Biochemist: The target is isocitrate lyase, with this sequence: MMAPPAGTRIWIAAGVTDMRRGFDGLAALVQTQLEADPFSGQIFAFRGRRGDRIKLLWWDGDGLCLFCKRLEQGRFVWPQATSGSVSLTTAQLSMLLEGIDWRRPIRTAPIHAI

The starting minibinder has this sequence: SLRGPDVLTDEEFDELEQALKDVLPGDEFEQLQTLLALERERIRAVRRGDRAGAEAAREAIRRAVENNPELWKILERGYERALEKAVAAQ

Computed backbone of the complex, before any changes:
């Protein structure tokens, strides 16, 4: 998992994002829907329809990076603000992505039909 | 290199605790104290490479929440309020 510098700006995209989008698809959304620069070094955060998936996209100076996470149970706590960008500390980013281990289920039988 | 929530420093964990204290009623924050202490120990165990200690702390956290489901609701509410506060400060 990433650990950006303190005060790194994170764009939180309002609404539902199609979680099938990859590097190029999300970068296009940054450009066309957020009207921002996917190569700026800012982190762009997207949440899926059911709220159980997120993707973070950022440029690290050498390439586009993509972080994906799916919760086994529940959904991500998402701010209700409509602003496009916020500065988050590492602790605040932890709150966004995953807080404390009680949200994680005990591993169960293998997932069928992936 | 990448770093996730499981590797917060003690100072970063202090910030998380303070953020929760700032947005929760004192009695709700007090209810979280044992859970937060267990999470701090889990993170410390991860940082020092103590897999058994990390797993034991994780199991203790799970049992604490199972025994008192309100703890996770309080924490979820705290996280939501702390994030909303951070966004509003923009």
């Amino acid at each position: 998992m990433m650990a950006p510098p303190a005060g790194t700006r994170i764009w939180i995209a309002a609404g539902v994002t199609d979680m099938r989008r990859g590097f190029d698809g999300l970068a296009a959304l940054v450009q066309t829907q957020l009207e921002a620069d996917p190569f700026s070094g800012q982190i762009f955060a997207f949440r899926g329809r059911r709220g159980d998936r997120i993707k973070l996209l950022w440029w690290d100076g050498d390439g586009l990076c993509l972080f994906c996470k799916r919760l086994e149970q529940g959904r991500f706590v998402w701010p209700q603000a409509t602003s496009g960008s916020v500065s988050l500390t590492t602790a605040q980013l932890s709150m966004l992505l995953e807080g404390i281990d009680w949200r994680r289920p005990i591993r169960t039988a293998p997932i069928h039909a992936i | 290199s990448l770093r996730g929530p499981d590797v917060l420093t003690d100072e970063e964990f202090d910030e998380l605790e303070q953020a929760l204290k700032d947005v929760l009623p004192g009695d709700e924050f007090e209810q979280l104290q044992t859970l937060l202490a267990l999470e701090r120990e889990r993170i410390r165990a991860v940082r020092r490479g103590d897999r058994a200690g990390a797993e034991a702390a994780r199991e203790a956290i799970r049992r604490a929440v199972e025994n008192n489901p309100e703890l996770w609701k309080i924490l979820e509410r705290g996280y939501e309020r702390a994030l909303e506060k951070a966004v509003a400060a923009q």

Structural biologist: Every structure and binding effect discussed here is a computed prediction, and none has been measured.

Biochemist: The first round mutates the binder with D6F. What happens?

Structural biologist: Predicted affinity increases, and this variant becomes the reference, the design on which further mutations are made and judged. D6, in a binder loop, has no consistent partner, whereas F6 rests against the target's M2, P4, I43 and W58. Burying an aromatic ring among these nonpolar residues is probably more favorable than placing a carboxylate there. The binder also repositions, bringing its L8 against target S94.

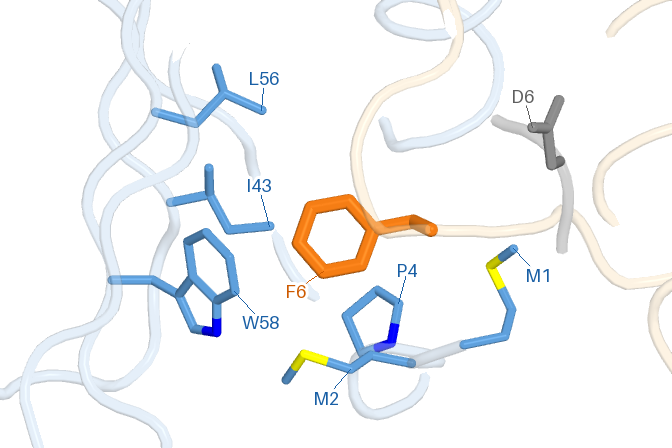
D6F near target M2, P4, I43 and W58, with the old side chain gray, the new one orange and target residues blue. The close-ups each come from a single predicted structure, whose polar contacts are dashed; the text follows the consensus of the predictions, so the two can differ.

Biochemist: What about L8Y+L16M?

Structural biologist: The pair is predicted to bind far more weakly, so the reference stands. Beforehand, the binder's loop residue L8 touches target T90 and S94, and its L16, in helix 1, touches target M95. Afterwards, the binder cannot be placed reliably. Tyrosine may be too bulky, but this round cannot separate the two mutations.

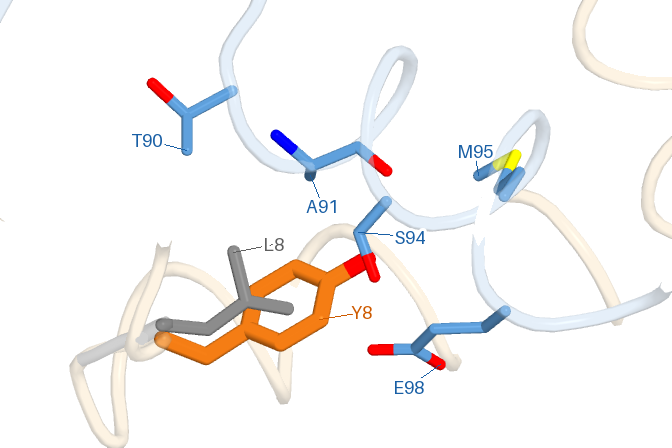
L8Y overlaid on the reference pose, with target T90, S94 and M95.

Biochemist: How does L75K fare?

Structural biologist: It is a better predicted binder and becomes the reference. L75, in binder helix 4, lies against target W102, while K75 forms a salt bridge with target E98. As the binder shifts, its Y79 reaches target I100, and its L35, E39 and I61 leave target W102. The charge pairing seems to outweigh that lost packing.

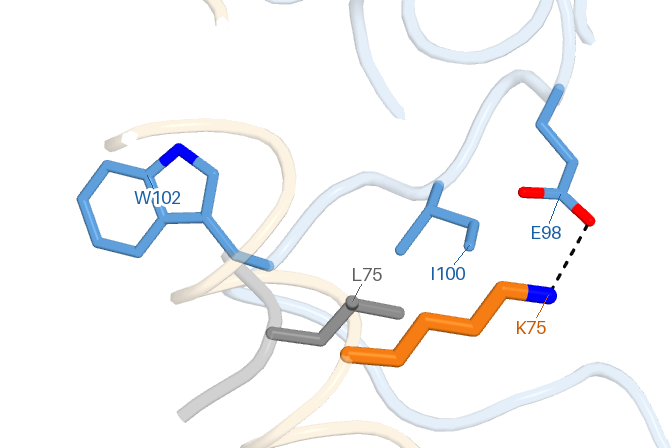
L75K with target E98, I100 and W102.

Biochemist: And E12T?

Structural biologist: Predicted affinity decreases, so E12 stays. Both side chains touch target T90 from binder helix 1, but the pose changes. Binder R3 loses its salt bridge to target E98, and binder P5 leaves target L56. Those losses may matter, although the local contact does not explain why they occur.

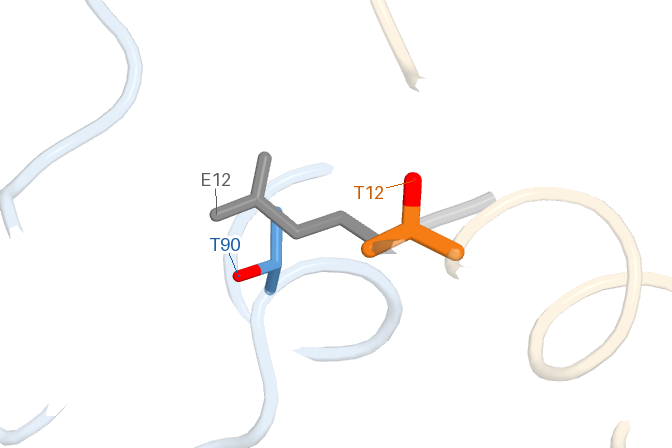
E12T beside target T90.

Biochemist: What does E12L+K75Y do?

Structural biologist: It is expected to hurt badly and is dropped. In the reference, binder E12 meets target T90 and binder K75 pairs with target E98, but the variant has no dependable bound arrangement. Tyrosine cannot supply the positive charge for that salt bridge, which is a plausible cause, though E12L may contribute too.

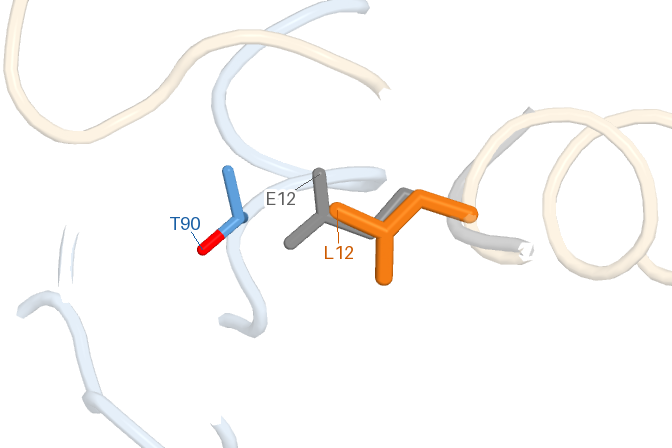
E12L overlaid on the reference pose beside target T90.

Biochemist: How about L8V?

Structural biologist: Predicted affinity decreases sharply, and L8 is retained. Leucine reaches from the binder loop to target T90 and S94, while with valine the binder's position becomes uncertain. Valine is also hydrophobic, but it is shorter and branches closer to the backbone, so reach and shape appear to matter here.

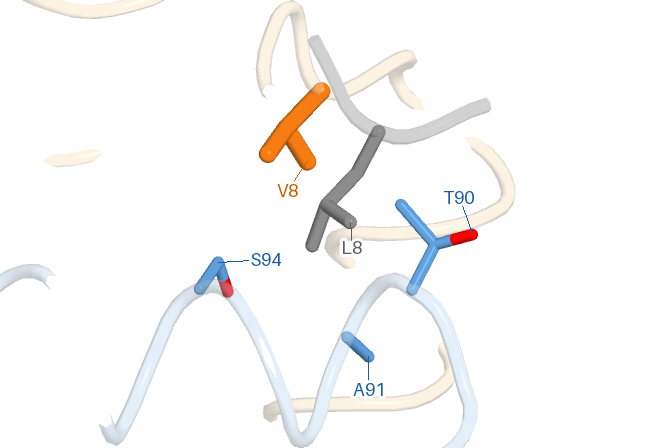
L8V with target T90, A91 and S94.

Biochemist: What comes of F6N?

Structural biologist: It is a poorer predicted binder, so F6 remains. The ring's packing against target M2, P4, I43 and W58 is gone, and asparagine only grazes target K69, S94 and E98 as the binder moves. With both aspartate and asparagine trailing phenylalanine, this loop position seems to prefer a large nonpolar group.

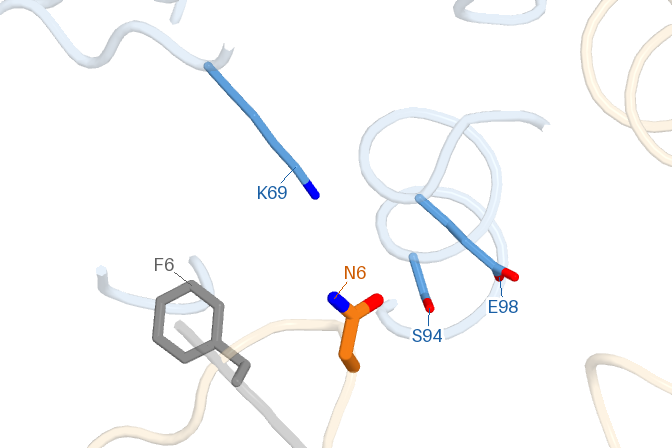
F6N with target K69, S94 and E98, the old binder overlaid on the new pose.

Biochemist: What is the effect of Y79M?

Structural biologist: It is predicted to be very harmful and is not kept. Y79, in binder helix 4, lies across target M95, E98 and I100. The methionine variant yields no trustworthy pose. A flexible chain may be a poor substitute for the broad ring and hydroxyl on a surface that mixes nonpolar and charged groups.

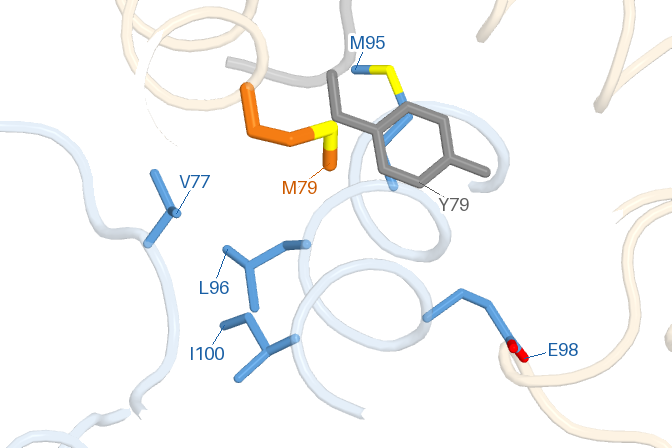
Y79M among target V77, M95, L96, E98 and I100.

Biochemist: And E80Y?

Structural biologist: It is predicted to be harmless, with no clear gain, so the reference keeps E80. This helix 4 position exchanges a contact with target W102 for one with target V77, while binder Y79 loses touch with target I100. The gains and losses may simply cancel.

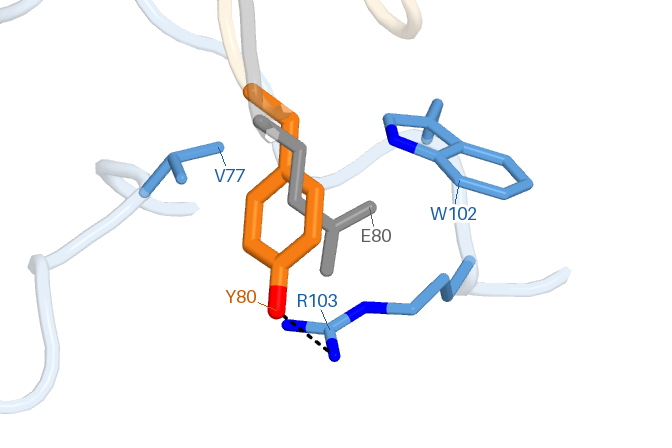
E80Y with target V77, W102 and R103.

Biochemist: What happens with E84D?

Structural biologist: The variant is predicted to bind more tightly and takes over as the reference. E84, in binder helix 4, has no lasting target contact, but D84 hydrogen bonds to the backbone of target Q80. The charge is unchanged, so the shorter side chain probably positions the carboxylate better. The pose also adjusts: binder F6, L20 and Y79 gain contacts with target L97, M95 and V77, respectively, while binder R3 gives up its salt bridge to target E98.

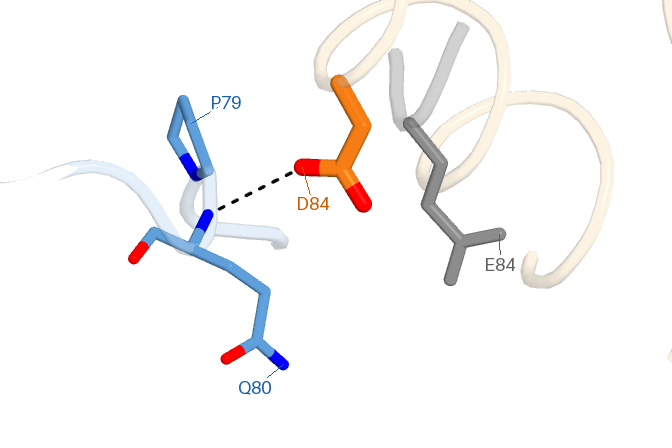
E84D beside target P79 and Q80.

Biochemist: How does E12H compare?

Structural biologist: It is expected to hurt, and E12 stays again. Histidine still touches target T90. Elsewhere, binder V87 gains target A81 and binder L83 loses target M95. Since threonine also falls short while touching T90, that contact alone does not account for the preference for glutamate.

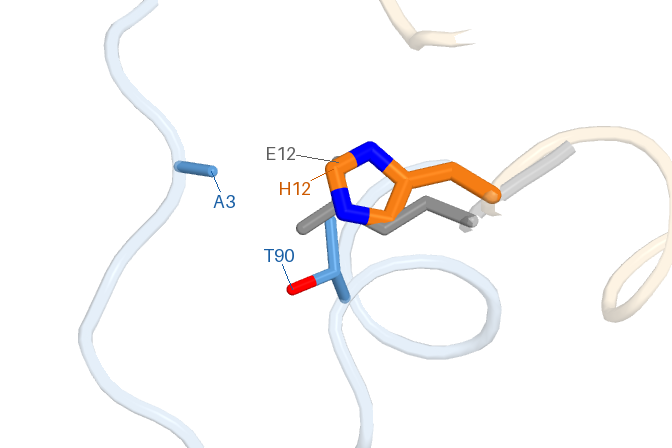
E12H with target A3 and T90.

Biochemist: What does L83E give?

Structural biologist: A far poorer predicted binder, which is set aside. L83 projects from binder helix 4 into a largely hydrophobic patch formed by target V77, Q92, M95 and L96. With glutamate, no convincing complex emerges, probably because stripping water from a charged group to bury it there is costly.

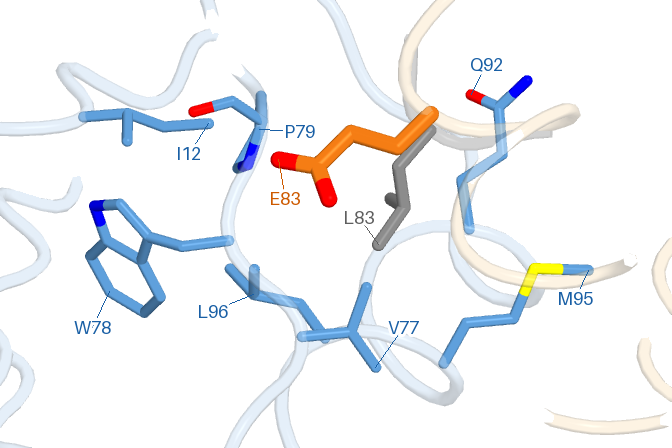
L83E overlaid on the reference pose, among target V77, Q92, M95 and L96.

Biochemist: How about K75S?

Structural biologist: Predicted affinity decreases, so K75 is kept. Lysine pairs with target E98 and lies along target I100, whereas serine touches target W102 instead. The binder moves, and its Y79 loses a hydrogen bond to target E98. Leucine and serine both do worse than lysine, which supports a role for a long, positively charged side chain.

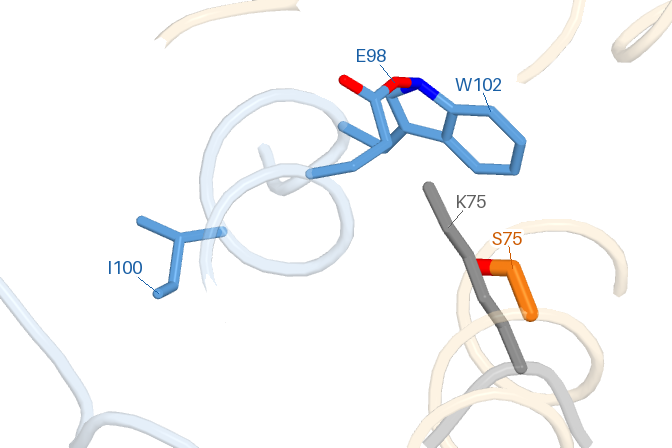
K75S with target E98, I100 and W102.

Biochemist: What about R3M+L83W?

Structural biologist: Together they are predicted to be very harmful, and neither is carried forward. In the reference, the binder's loop residue R3 only brushes target M1, while its L83 nestles among target V77, Q92, M95 and L96. The variant's placement is unresolved. Crowding by tryptophan is a reasonable suspicion, but neither mutation is tested alone.

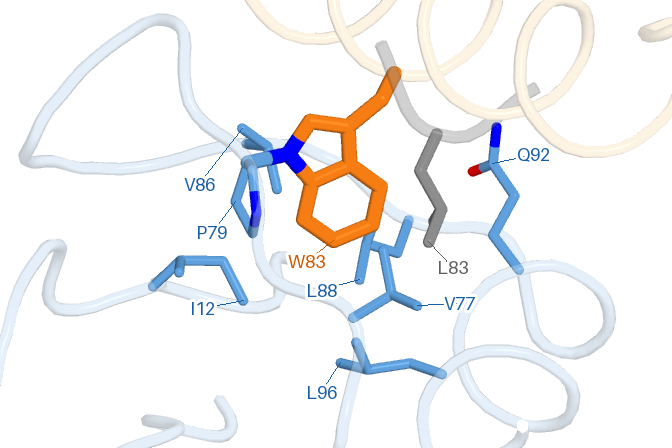
L83W among target V77, P79, L88, Q92 and L96.

Biochemist: What does L16K do?

Structural biologist: It is predicted to be helpful and joins the reference. Like leucine, K16 lies against target M95 from binder helix 1, but it adds a salt bridge to target E98. Lysine's hydrocarbon stem apparently preserves the packing while its charged tip reaches the acid. Binder P5 also picks up target L93, S94 and L97.

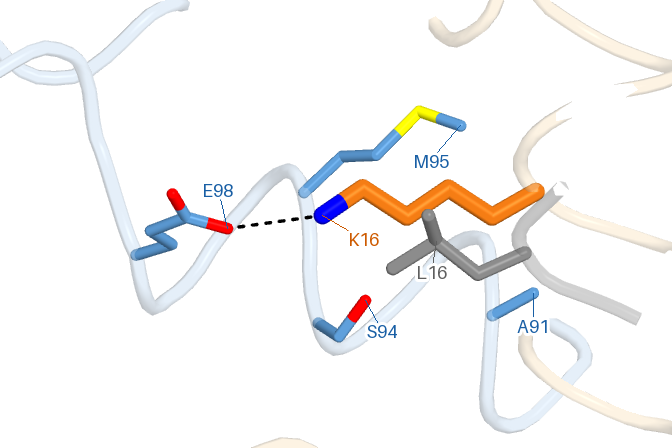
L16K with target A91, S94, M95 and E98.

Biochemist: And E76K+A82T?

Structural biologist: Predicted affinity increases, and both helix 4 mutations enter the reference. Binder E76 touches target I100, and K76 extends that contact to target V77 and W102. Binder position 82 meets target M95 as either alanine or threonine. Meanwhile, binder L83 trades target M95 for P79 and L88. Lysine's wider contact may help, but the credit cannot be assigned to either mutation.

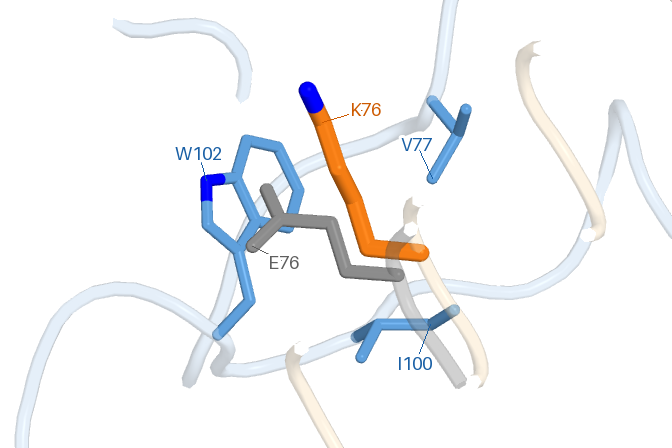
E76K with target V77, I100 and W102.

Biochemist: How does K76F+Y79F fare?

Structural biologist: It is predicted to bind much more weakly, leaving the reference unchanged. Binder F76 touches the same target residues as lysine: V77, I100 and W102. Binder F79 keeps target V77 and M95 and adds L96, but loses I100 and E98, including the hydrogen bond to E98. The missing hydroxyl could be responsible, as could the lost positive charge at binder position 76.

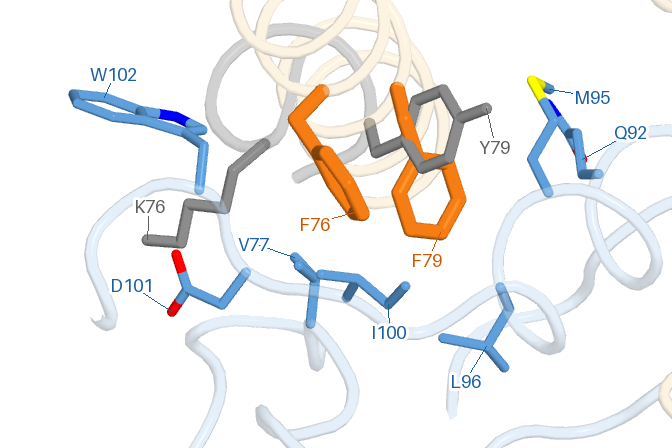
K76F+Y79F with target V77, M95, L96, I100 and W102.

Biochemist: Which design comes out best overall?

Structural biologist: The one carrying D6F+L16K+L75K+E76K+A82T+E84D. It is a far better predicted binder than the start, and its interface is modelled with confidence. Its sequence is: SLRGPFVLTDEEFDEKEQALKDVLPGDEFEQLQTLLALERERIRAVRRGDRAGAEAAREAIRRAVENNPELWKIKKRGYERTLDKAVAAQ

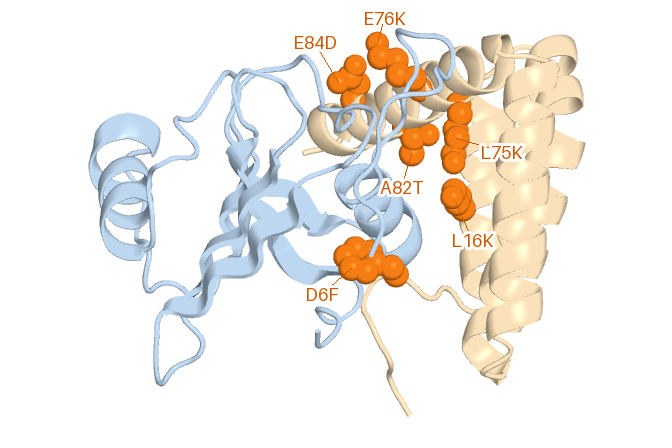
The whole final complex, with the target pale blue, the binder pale orange and side chains that differ from the start as orange spheres.

Biochemist: What does this target want from a binder, then?

Structural biologist: The predictions favor well-fitted hydrophobic packing together with polar partners for target E98, supplied mainly by the binder's N-terminal loop and helices 1 and 4. For packing, they favor an aromatic ring at binder position 6, which ends up against target F67 and L97, leucine at binder position 8 against target T90 and S94, and leucine at binder position 83 among target V77, P79, L88 and L96.

Around target E98, they favor the binder's K16 and K75 for salt bridges and its Y79 for a hydrogen bond, each also resting on nearby nonpolar surface. A short acid at binder position 84 suits the backbone of target Q80, and glutamate is preferred at binder position 12 for unclear reasons. Binder K76 and T82 are supported only as a pair, while binder position 80 tolerates tyrosine.

The predictions argue against small polar residues at binder position 6, shortening L8, burying a charge at 83, replacing Y79 with methionine, or removing the charge at 75. Larger aromatics at binder positions 8 and 83, and phenylalanines at 76 and 79, also look risky, although that evidence comes only from paired mutations.